# Nanobody designs against ribosomal protein L13

The target is 50S ribosomal protein L13 from a Candidatus Woesearchaeota archaeon.

Target sequence: MIINGENLILGRLANYVAKAALLGEEIKIVNCEKVVVTGNKANIIGDYKHRIERGHNVAGPFYARQPDKLLRRAIRGMLPYKVARGRDAYSRIFCYNQIPDALKNADLETVDMLNINRNKAGKFVTLRTVCKEIGDYGR

Starting nanobody, numbered sequentially: QVQLVESGGGLVQAGGSLRLSCAASGSISSFKLMGWYRQAPGKQRELVAAIFEDGSTLYADSVKGRFTLSRDNAKNTVYLQMNSLKPEDTAVYYCNVMDKREYWGQGTQVTVSS

Predicted structure:
């Protein structure tokens, strides 16, 4: 299954993908930088910066500052990653910024129920913006 | 250490219902995933239904709309309500809990006669 991440809500997308992977599906997510987080931009950026400063075991410049890595980590948080069944599910999940050349002709799925356009509250930021603000992505 | 006690299996006619229970002994407040797997003769063990720590649920496509998973946090117990049972549902059903370690029940037989 190949999912276009554009405008999909991060937490909902992570839950959807974690469930599919536990059932045995292989999932590729493209356009991870266009995945969105709902809420106020300043609060969201502040929360991510705070996680980086406190989370010595999980925070690192490389991991915390790329959209594909942030999405993959959100999915890991849904899985029982410390046991083999959780690790096996996690190994079926692949996240990409933009669309890799190998996937440019593939049929991309949308999951309309995860799309921000169904959210009337309206405030959101992309993972591109989050990663730009916390350090090193999108220059 | 967590022990899982399963109950509710048995013999039932096709179209009938059964309710499985799995009570955990010990603290389970931090479990990532609790649920049910099944294994039919000559087949691999497969995930049937599970509940995440946040309460969201997942079902195998073969049981969606027929099986319902619920949880009683006060009793550390999960339930699997199985309706509209089919002969294809015949299997040993295993309770499973995962977090830092994985725990299994001993299994309970469910047999659906045609």
């Amino acid at each position: 299954m190949i999912i276009n991440g554009e405008n999909l809500i991060l937490g909902r997308l992570a839950n959807y993908v974690a469930k599919a992977a536990l059932l045995g599906e292989e999932i590729k997510i493209v356009n991870c930088e266009k995945v969105v987080v709902t809420g106020n931009k300043a609060n969201i950026i502040g929360d991510y910066k705070h996680r980086i400063e406190r989370g010595h075991n999980v925070a690192g410049p490389f991991y915390a500052r790329q959209p594909d890595k942030l999405l993959r980590r959100a999915i890991r948080g849904m899985l029982p990653y410390k046991v083999a069944r959780g690790r096996d599910a996690y190994s079926r999940i692949f996240c990409y910024n933009q669309i890799p050349d190998a996937l440019k002709n593939a049929d991309l799925e949308t999951v309309d129920m995860l799309n921000i356009n169904r959210n009337k509250a309206g405030k959101f930021v992309t993972l591109r913006t989050v990663c730009k603000e916390i350090g090193d992505y999108g220059r | 250490q967590v022990q899982l006690v399963e109950s509710g299996g048995g013999l039932v006619q096709a179209g009938g219902s059964l309710r499985l229970s799995c009570a955990a002994s010990g603290s389970i407040s931090s479990f990532k995933l609790m649920g049910w797997y099944r294994q039919a003769p000559g087949k691999q063990r497969e995930l049937v239904a599970a509940i995440f720590e946040d309460g969201s649920t997942l079902y195998a496509d073969s049981v969606k709309g027929r099986f319902t998973l619920s949880r009683d946090n006060a009793k550390n117990t999960v339930y699997l309500q199985m309706n509209s049972l089919k002969p294809e549902d015949t299997a040993v059903y295993y309770c499973n809990v995962m977090d830092k370690r994985e725990y299994w029940g001993q299994g309970t037989q469910v047999t659906v006669s045609s």

All structures and binding effects here are computed, not measured.

## L58->Y + M98->N

How does this pair compare with the starting nanobody, the first template? It is computed to be strongly unfavorable. In the template, CDR2's L58 rests on target K19, L22 and L23, and CDR3's M98 on target P80, V83 and R85. The design has no reliable pose; tyrosine's bulk or asparagine's polarity may disturb these largely nonpolar contacts.

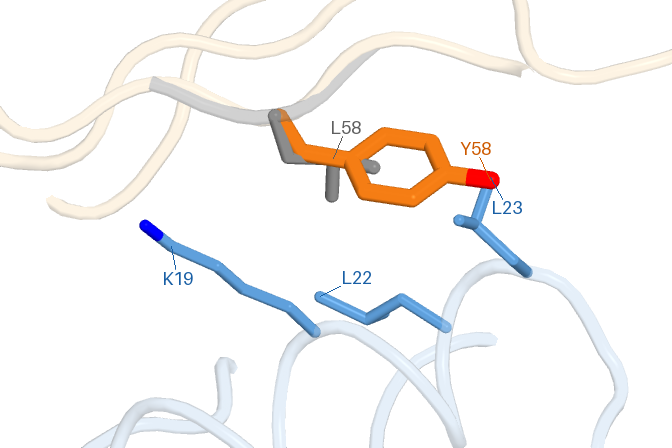
L58->Y is overlaid on the template pose near target K19, L22 and L23, with the old side chain gray, the new orange and target residues blue. Dashes in these pictures mark polar contacts in a single prediction; a bond that most other predictions lack is treated as absent in the text.

## L33->I + Y59->I

What do two isoleucines do? The design comes out behind in the prediction. CDR1's L33 lies against target L22 and P80, while CDR2's Y59 only grazes target L23. Isoleucine's different shape might fit poorly, but no dependable pose shows this.

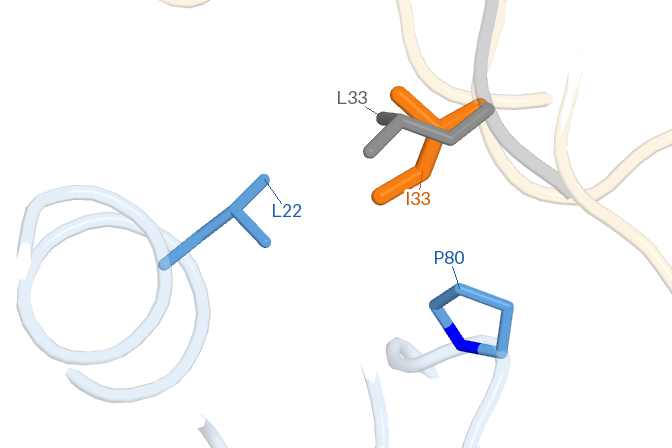
L33->I is shown with target L22 and P80.

## K32->L + F52->L

And two leucines? They underperform badly in silico, leaving the pose uncertain. CDR1's K32 touches target P80 and hydrogen-bonds to the backbone of target G77, a bond leucine's side chain cannot make. CDR2's F52 covers target K19, L22 and M78, so reshaping it may also cost something.

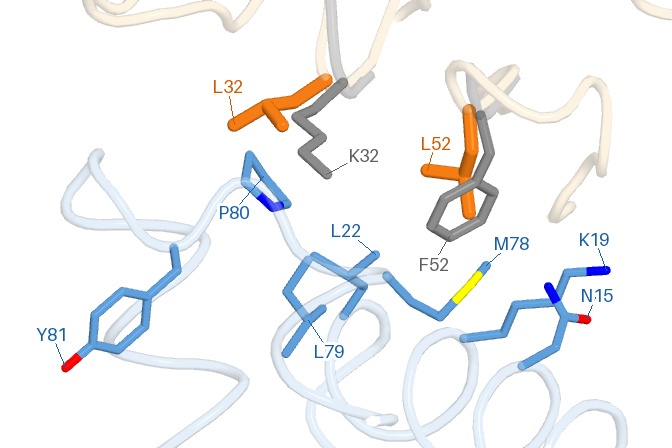
K32->L + F52->L is overlaid on the template pose, with target residues including K19, L22, M78 and P80.

## Y59->K + K100->Y

What if a tyrosine and a lysine trade places? The prediction puts this design far behind, with no settled pose. Y59 merely brushes target L23, and CDR3's K100 target K82 and V83. Such light contacts do not explain the loss.

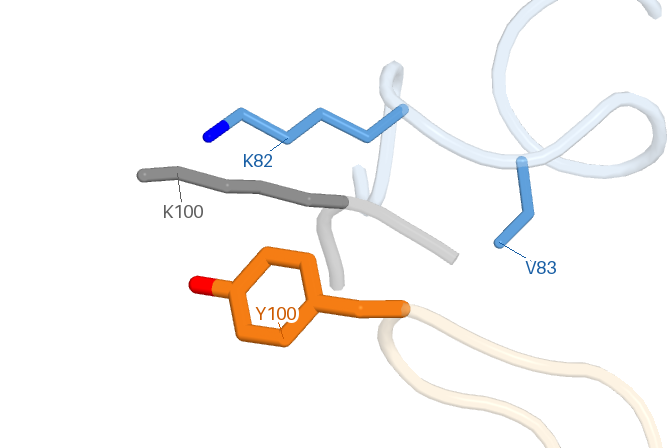
K100->Y appears with target K82 and V83.

## T57->Q + Y59->I

How do these two CDR2 replacements fare? They are computed to be highly unfavorable, and placement becomes uncertain. T57 hydrogen-bonds to target K19 through its backbone, which glutamine retains, so any harm may come indirectly through loop shape. Y59->I has now featured in two losses, never alone.

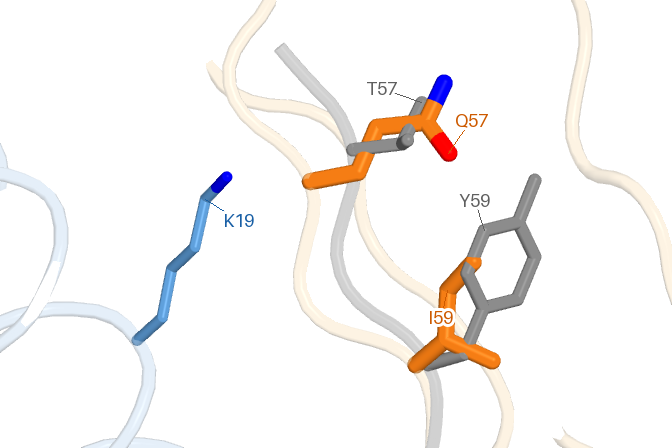
T57->Q + Y59->I is overlaid on the template pose beside target K19.

## T57->Y + L58->D

What about an aromatic ring beside an acid? This design falls far behind in the prediction and lacks a credible pose. Aspartate might pair with target K19, but it also brings charge where L58 meets target L22 and L23, plausibly a costly burial. Tyrosine could separately disturb the backbone bond at 57.

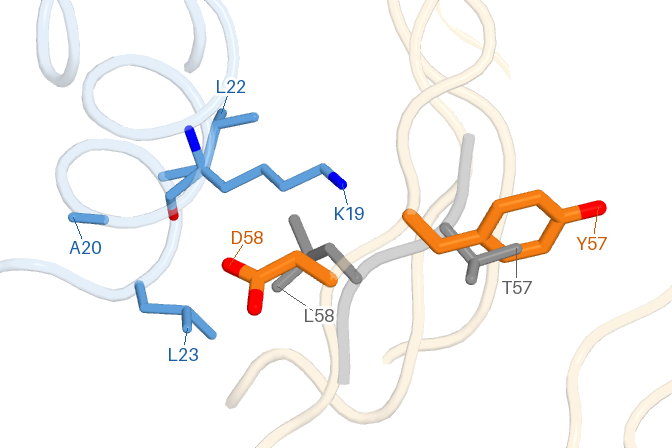
T57->Y + L58->D is overlaid on the template pose with target K19, A20, L22 and L23.

## F52->W + M98->R

How do two larger side chains perform? In silico they underperform severely, with no trustworthy pose. Tryptophan may crowd the site F52 fills against target K19, L22 and M78. Arginine would put positive charge where M98 touches target R85, inviting repulsion.

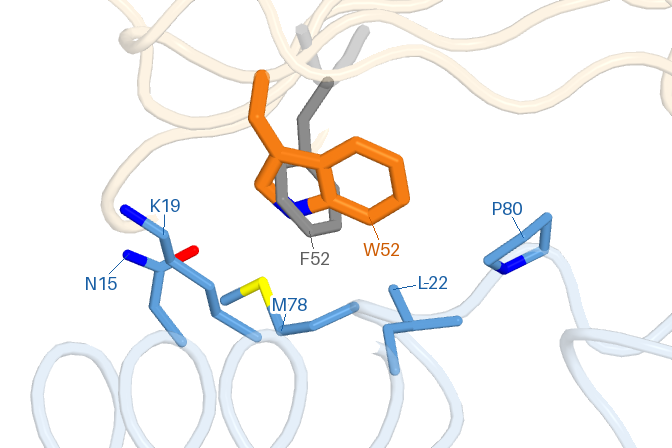
F52->W is shown with target N15, K19, L22, M78 and P80.

## L58->V + E102->M

What follows from this pair? A strongly unfavorable result is computed, without a clear pose. CDR3's E102 forms a salt bridge with target R85, which neutral methionine cannot keep. Valine also has less reach than L58 toward target K19, L22 and L23.

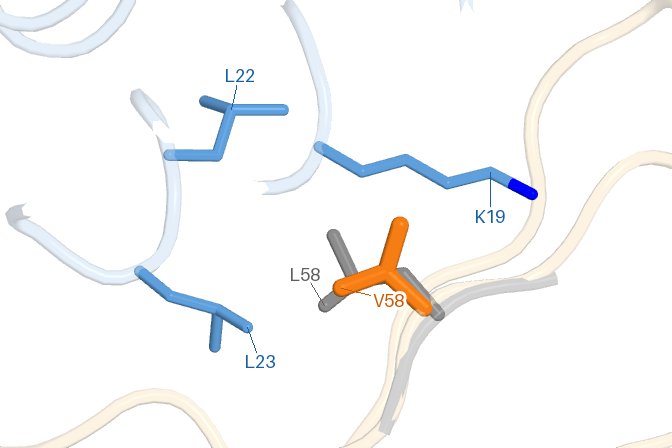
L58->V is overlaid on the template pose near target K19, L22 and L23.

## D54->G + L58->V

Does the valine fare differently with another partner? The design again comes out far behind in the prediction, its placement unresolved. CDR2's D54 only skims target N15 and M78. Suspicion falls on the shortened side chain at 58, though glycine could also loosen the loop.

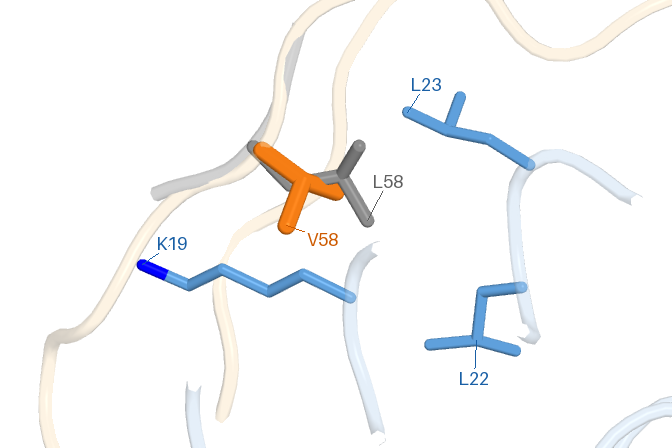
L58->V is overlaid on the template pose beside target K19, L22 and L23.

## L33->I + K100->E

What does isoleucine do alongside a charge reversal? The pair underperforms heavily in silico and yields no convincing pose. Glutamate at 100 ought to suit nearby target K82, which hints that the trouble lies where L33 meets target L22 and P80. Neither replacement is isolated.

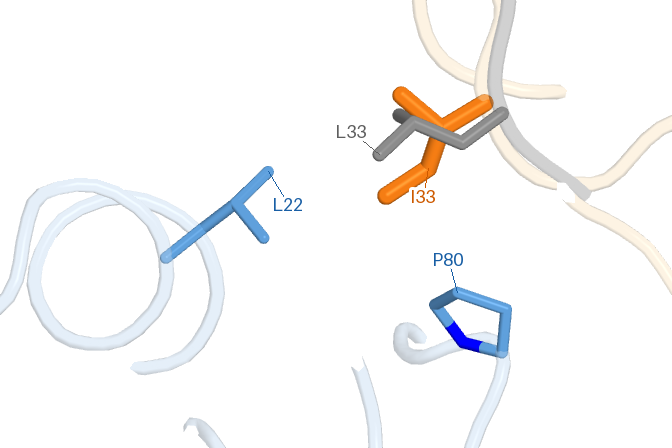
L33->I appears beside target L22 and P80.

## F52->M + R101->K

How do methionine and lysine compare with the originals? This design comes out ahead in the prediction and becomes the template. M52 keeps target K19 and L22 but gives up M78, while CDR3's residue 101 still only grazes target V83. The binder's D54 and S56 gain hydrogen bonds to target N15 and K19 respectively, although its L58 loses target L22. Flexible methionine may let CDR2 settle differently, but K101 could share the credit.

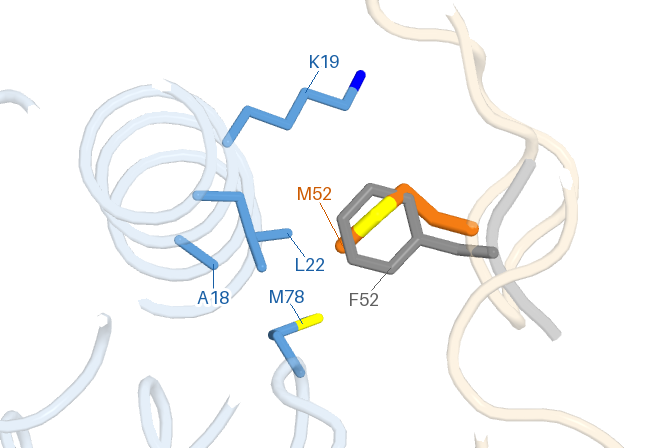
F52->M is shown with target A18, K19, L22 and M78.

## L33->V + K100->D

What about a smaller residue at each position? The pair is computed to be favorable, giving a new template. Residue 33 shifts from target L22 to P80. Where K100 barely reached target K82, D100 lies against it and forms a salt bridge, so matching the charge plausibly helps. The binder's L58 regains target L22, while its E102 loses packing against target R85.

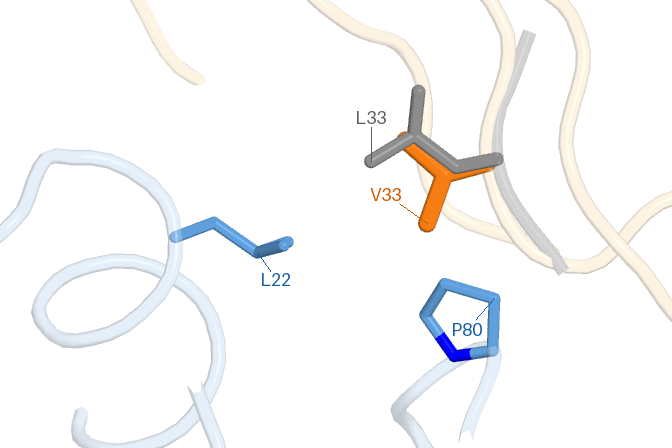
L33->V is shown with target L22 and P80.

## S29->A + M52->F

What happens when phenylalanine returns, together with an alanine? The design underperforms the template by a wide margin in silico, with no reliable pose. CDR1's S29 has no steady target contact, whereas M52 sits on target K19 and L22. The starting nanobody accommodated F52, so the ring may clash only in this altered setting, or S29 may support its loop.

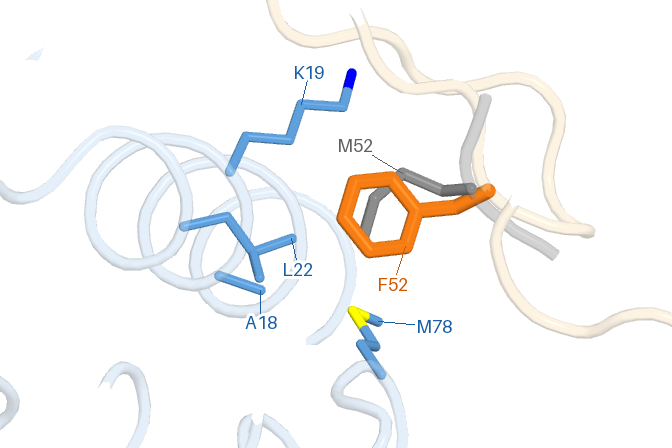
M52->F is overlaid on the template pose with target A18, K19, L22 and M78.

## V33->I + T57->V

How do two modest changes of side chain fare? They are computed to be very unfavorable, and the pose is uncertain. Isoleucine enlarges V33 where it meets target P80, and valine removes the hydroxyl of T57, whose backbone binds target K19. Isoleucine at 33 has accompanied three losses, yet branching near the backbone cannot alone explain them, since valine shares that feature.

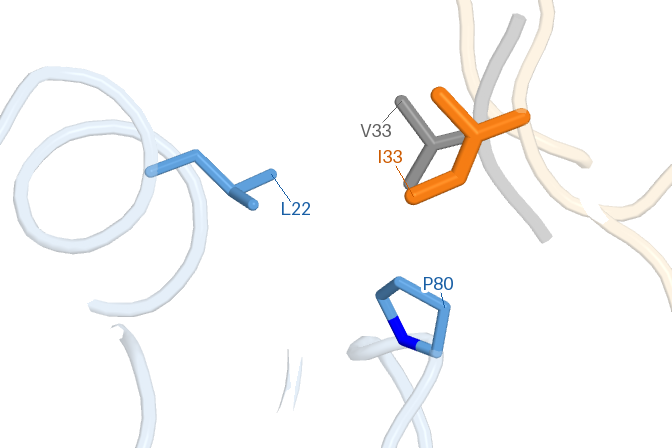
V33->I is overlaid on the template pose near target L22 and P80.

## D54->Q + D99->Q

What if two acids become amides? The design outperforms the template in silico and takes its place. D54's hydrogen bond to target N15 gives way to light contact with target N15 and M78. CDR3's residue 99 still skims target K82 and V83, but no longer P80. The binder's E102 regains packing on target R85, while its K32 loses target L79 and its D100 loses packing and the salt bridge with target K82. These mostly lost contacts do not explain the gain.

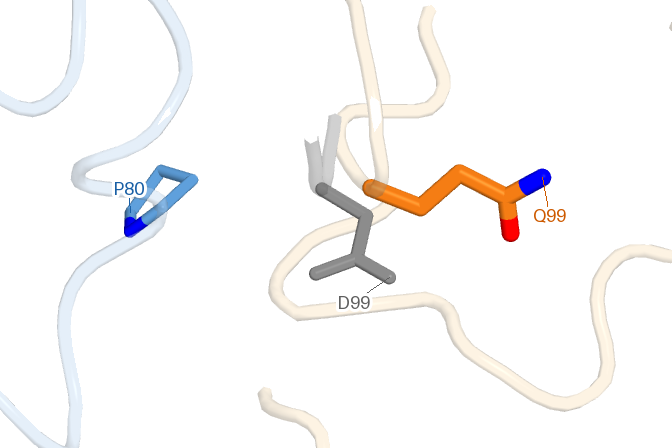
D99->Q is shown with target P80.

## Q54->D + L58->V

What does restoring aspartate do alongside valine? The prediction leaves it far behind, in a different pose. Residue 54 leaves target N15 and M78 to meet target F94 and bridge to target K28, close to the like charge of target E26. Residue 58 trades target K19, L22 and L23 for target A102. Earlier templates tolerated D54, so valine is the likelier cause.

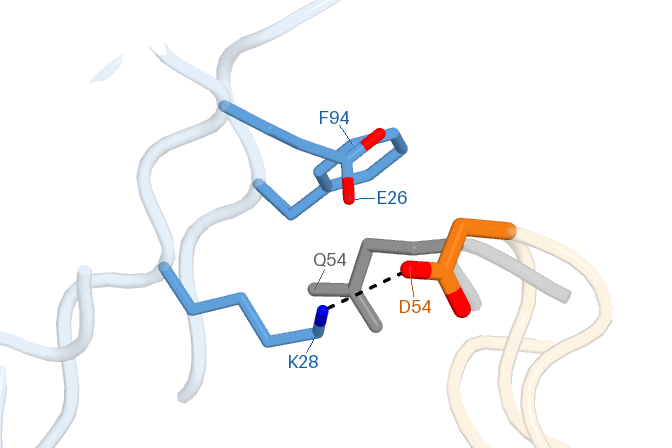
Q54->D is shown with target E26, K28 and F94, with the old binder laid onto the new pose.

## Q99->V + K101->M

How do two nonpolar residues in CDR3 fare? They are computed to be strongly unfavorable. Residue 99 loses its light touch on target K82 and V83, and residue 101 grazes target Q98 instead of V83. The binder's V33 also loses target L22, and its E102 loses packing on target V83 and R85. These peripheral polar residues may help position the loop.

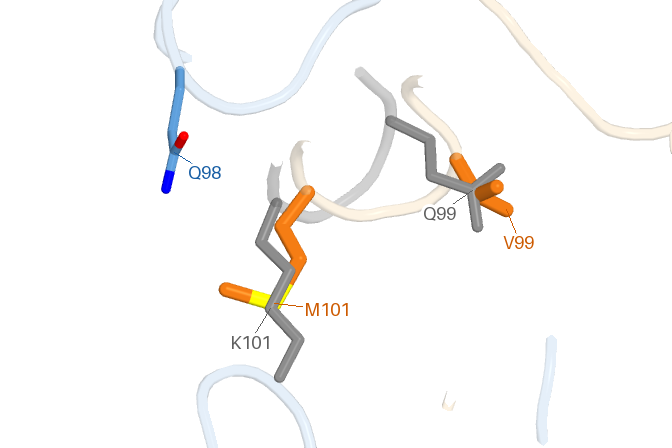
Q99->V + K101->M is shown with target Q98, with the old binder laid onto the new pose.

## What the predictions favor

The best design carries L33->V + F52->M + D54->Q + D99->Q + K100->D + R101->K. It comes out far ahead of the start in the prediction, with a confidently modelled interface.

Final sequence: QVQLVESGGGLVQAGGSLRLSCAASGSISSFKVMGWYRQAPGKQRELVAAIMEQGSTLYADSVKGRFTLSRDNAKNTVYLQMNSLKPEDTAVYYCNVMQDKEYWGQGTQVTVSS

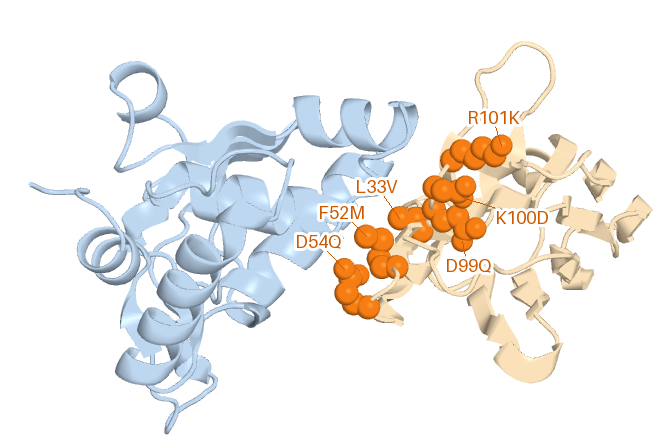
The final complex has the target in pale blue, the binder in pale orange and side chains that differ from the start as orange spheres.

The predictions favor nonpolar cover for the target's helical K19, L22 and L23, supplied by the binder's M52, L58 and framework L47. The binder's V33 spans target L22 and P80, and its M98 covers target P80, V83 and R85. Target R85 also takes an acidic partner, E102, and packing from framework Y37 and W104. Hydrogen bonds join binder K32 to target G77's backbone, binder S56 to target N15, and binder T57's backbone to target K19. At the binder's edge, polar residues at 54 and 99 to 101 are favored, though D100's salt bridge is dispensable.

The predictions argue against isoleucine at binder position 33, leucine or tryptophan at 52, polar residues at 98, and removing K32's amine or E102's charge. Every design replacing T57, L58 or Y59 also fell behind. Because all replacements came in pairs, these cautions about single positions remain inferences.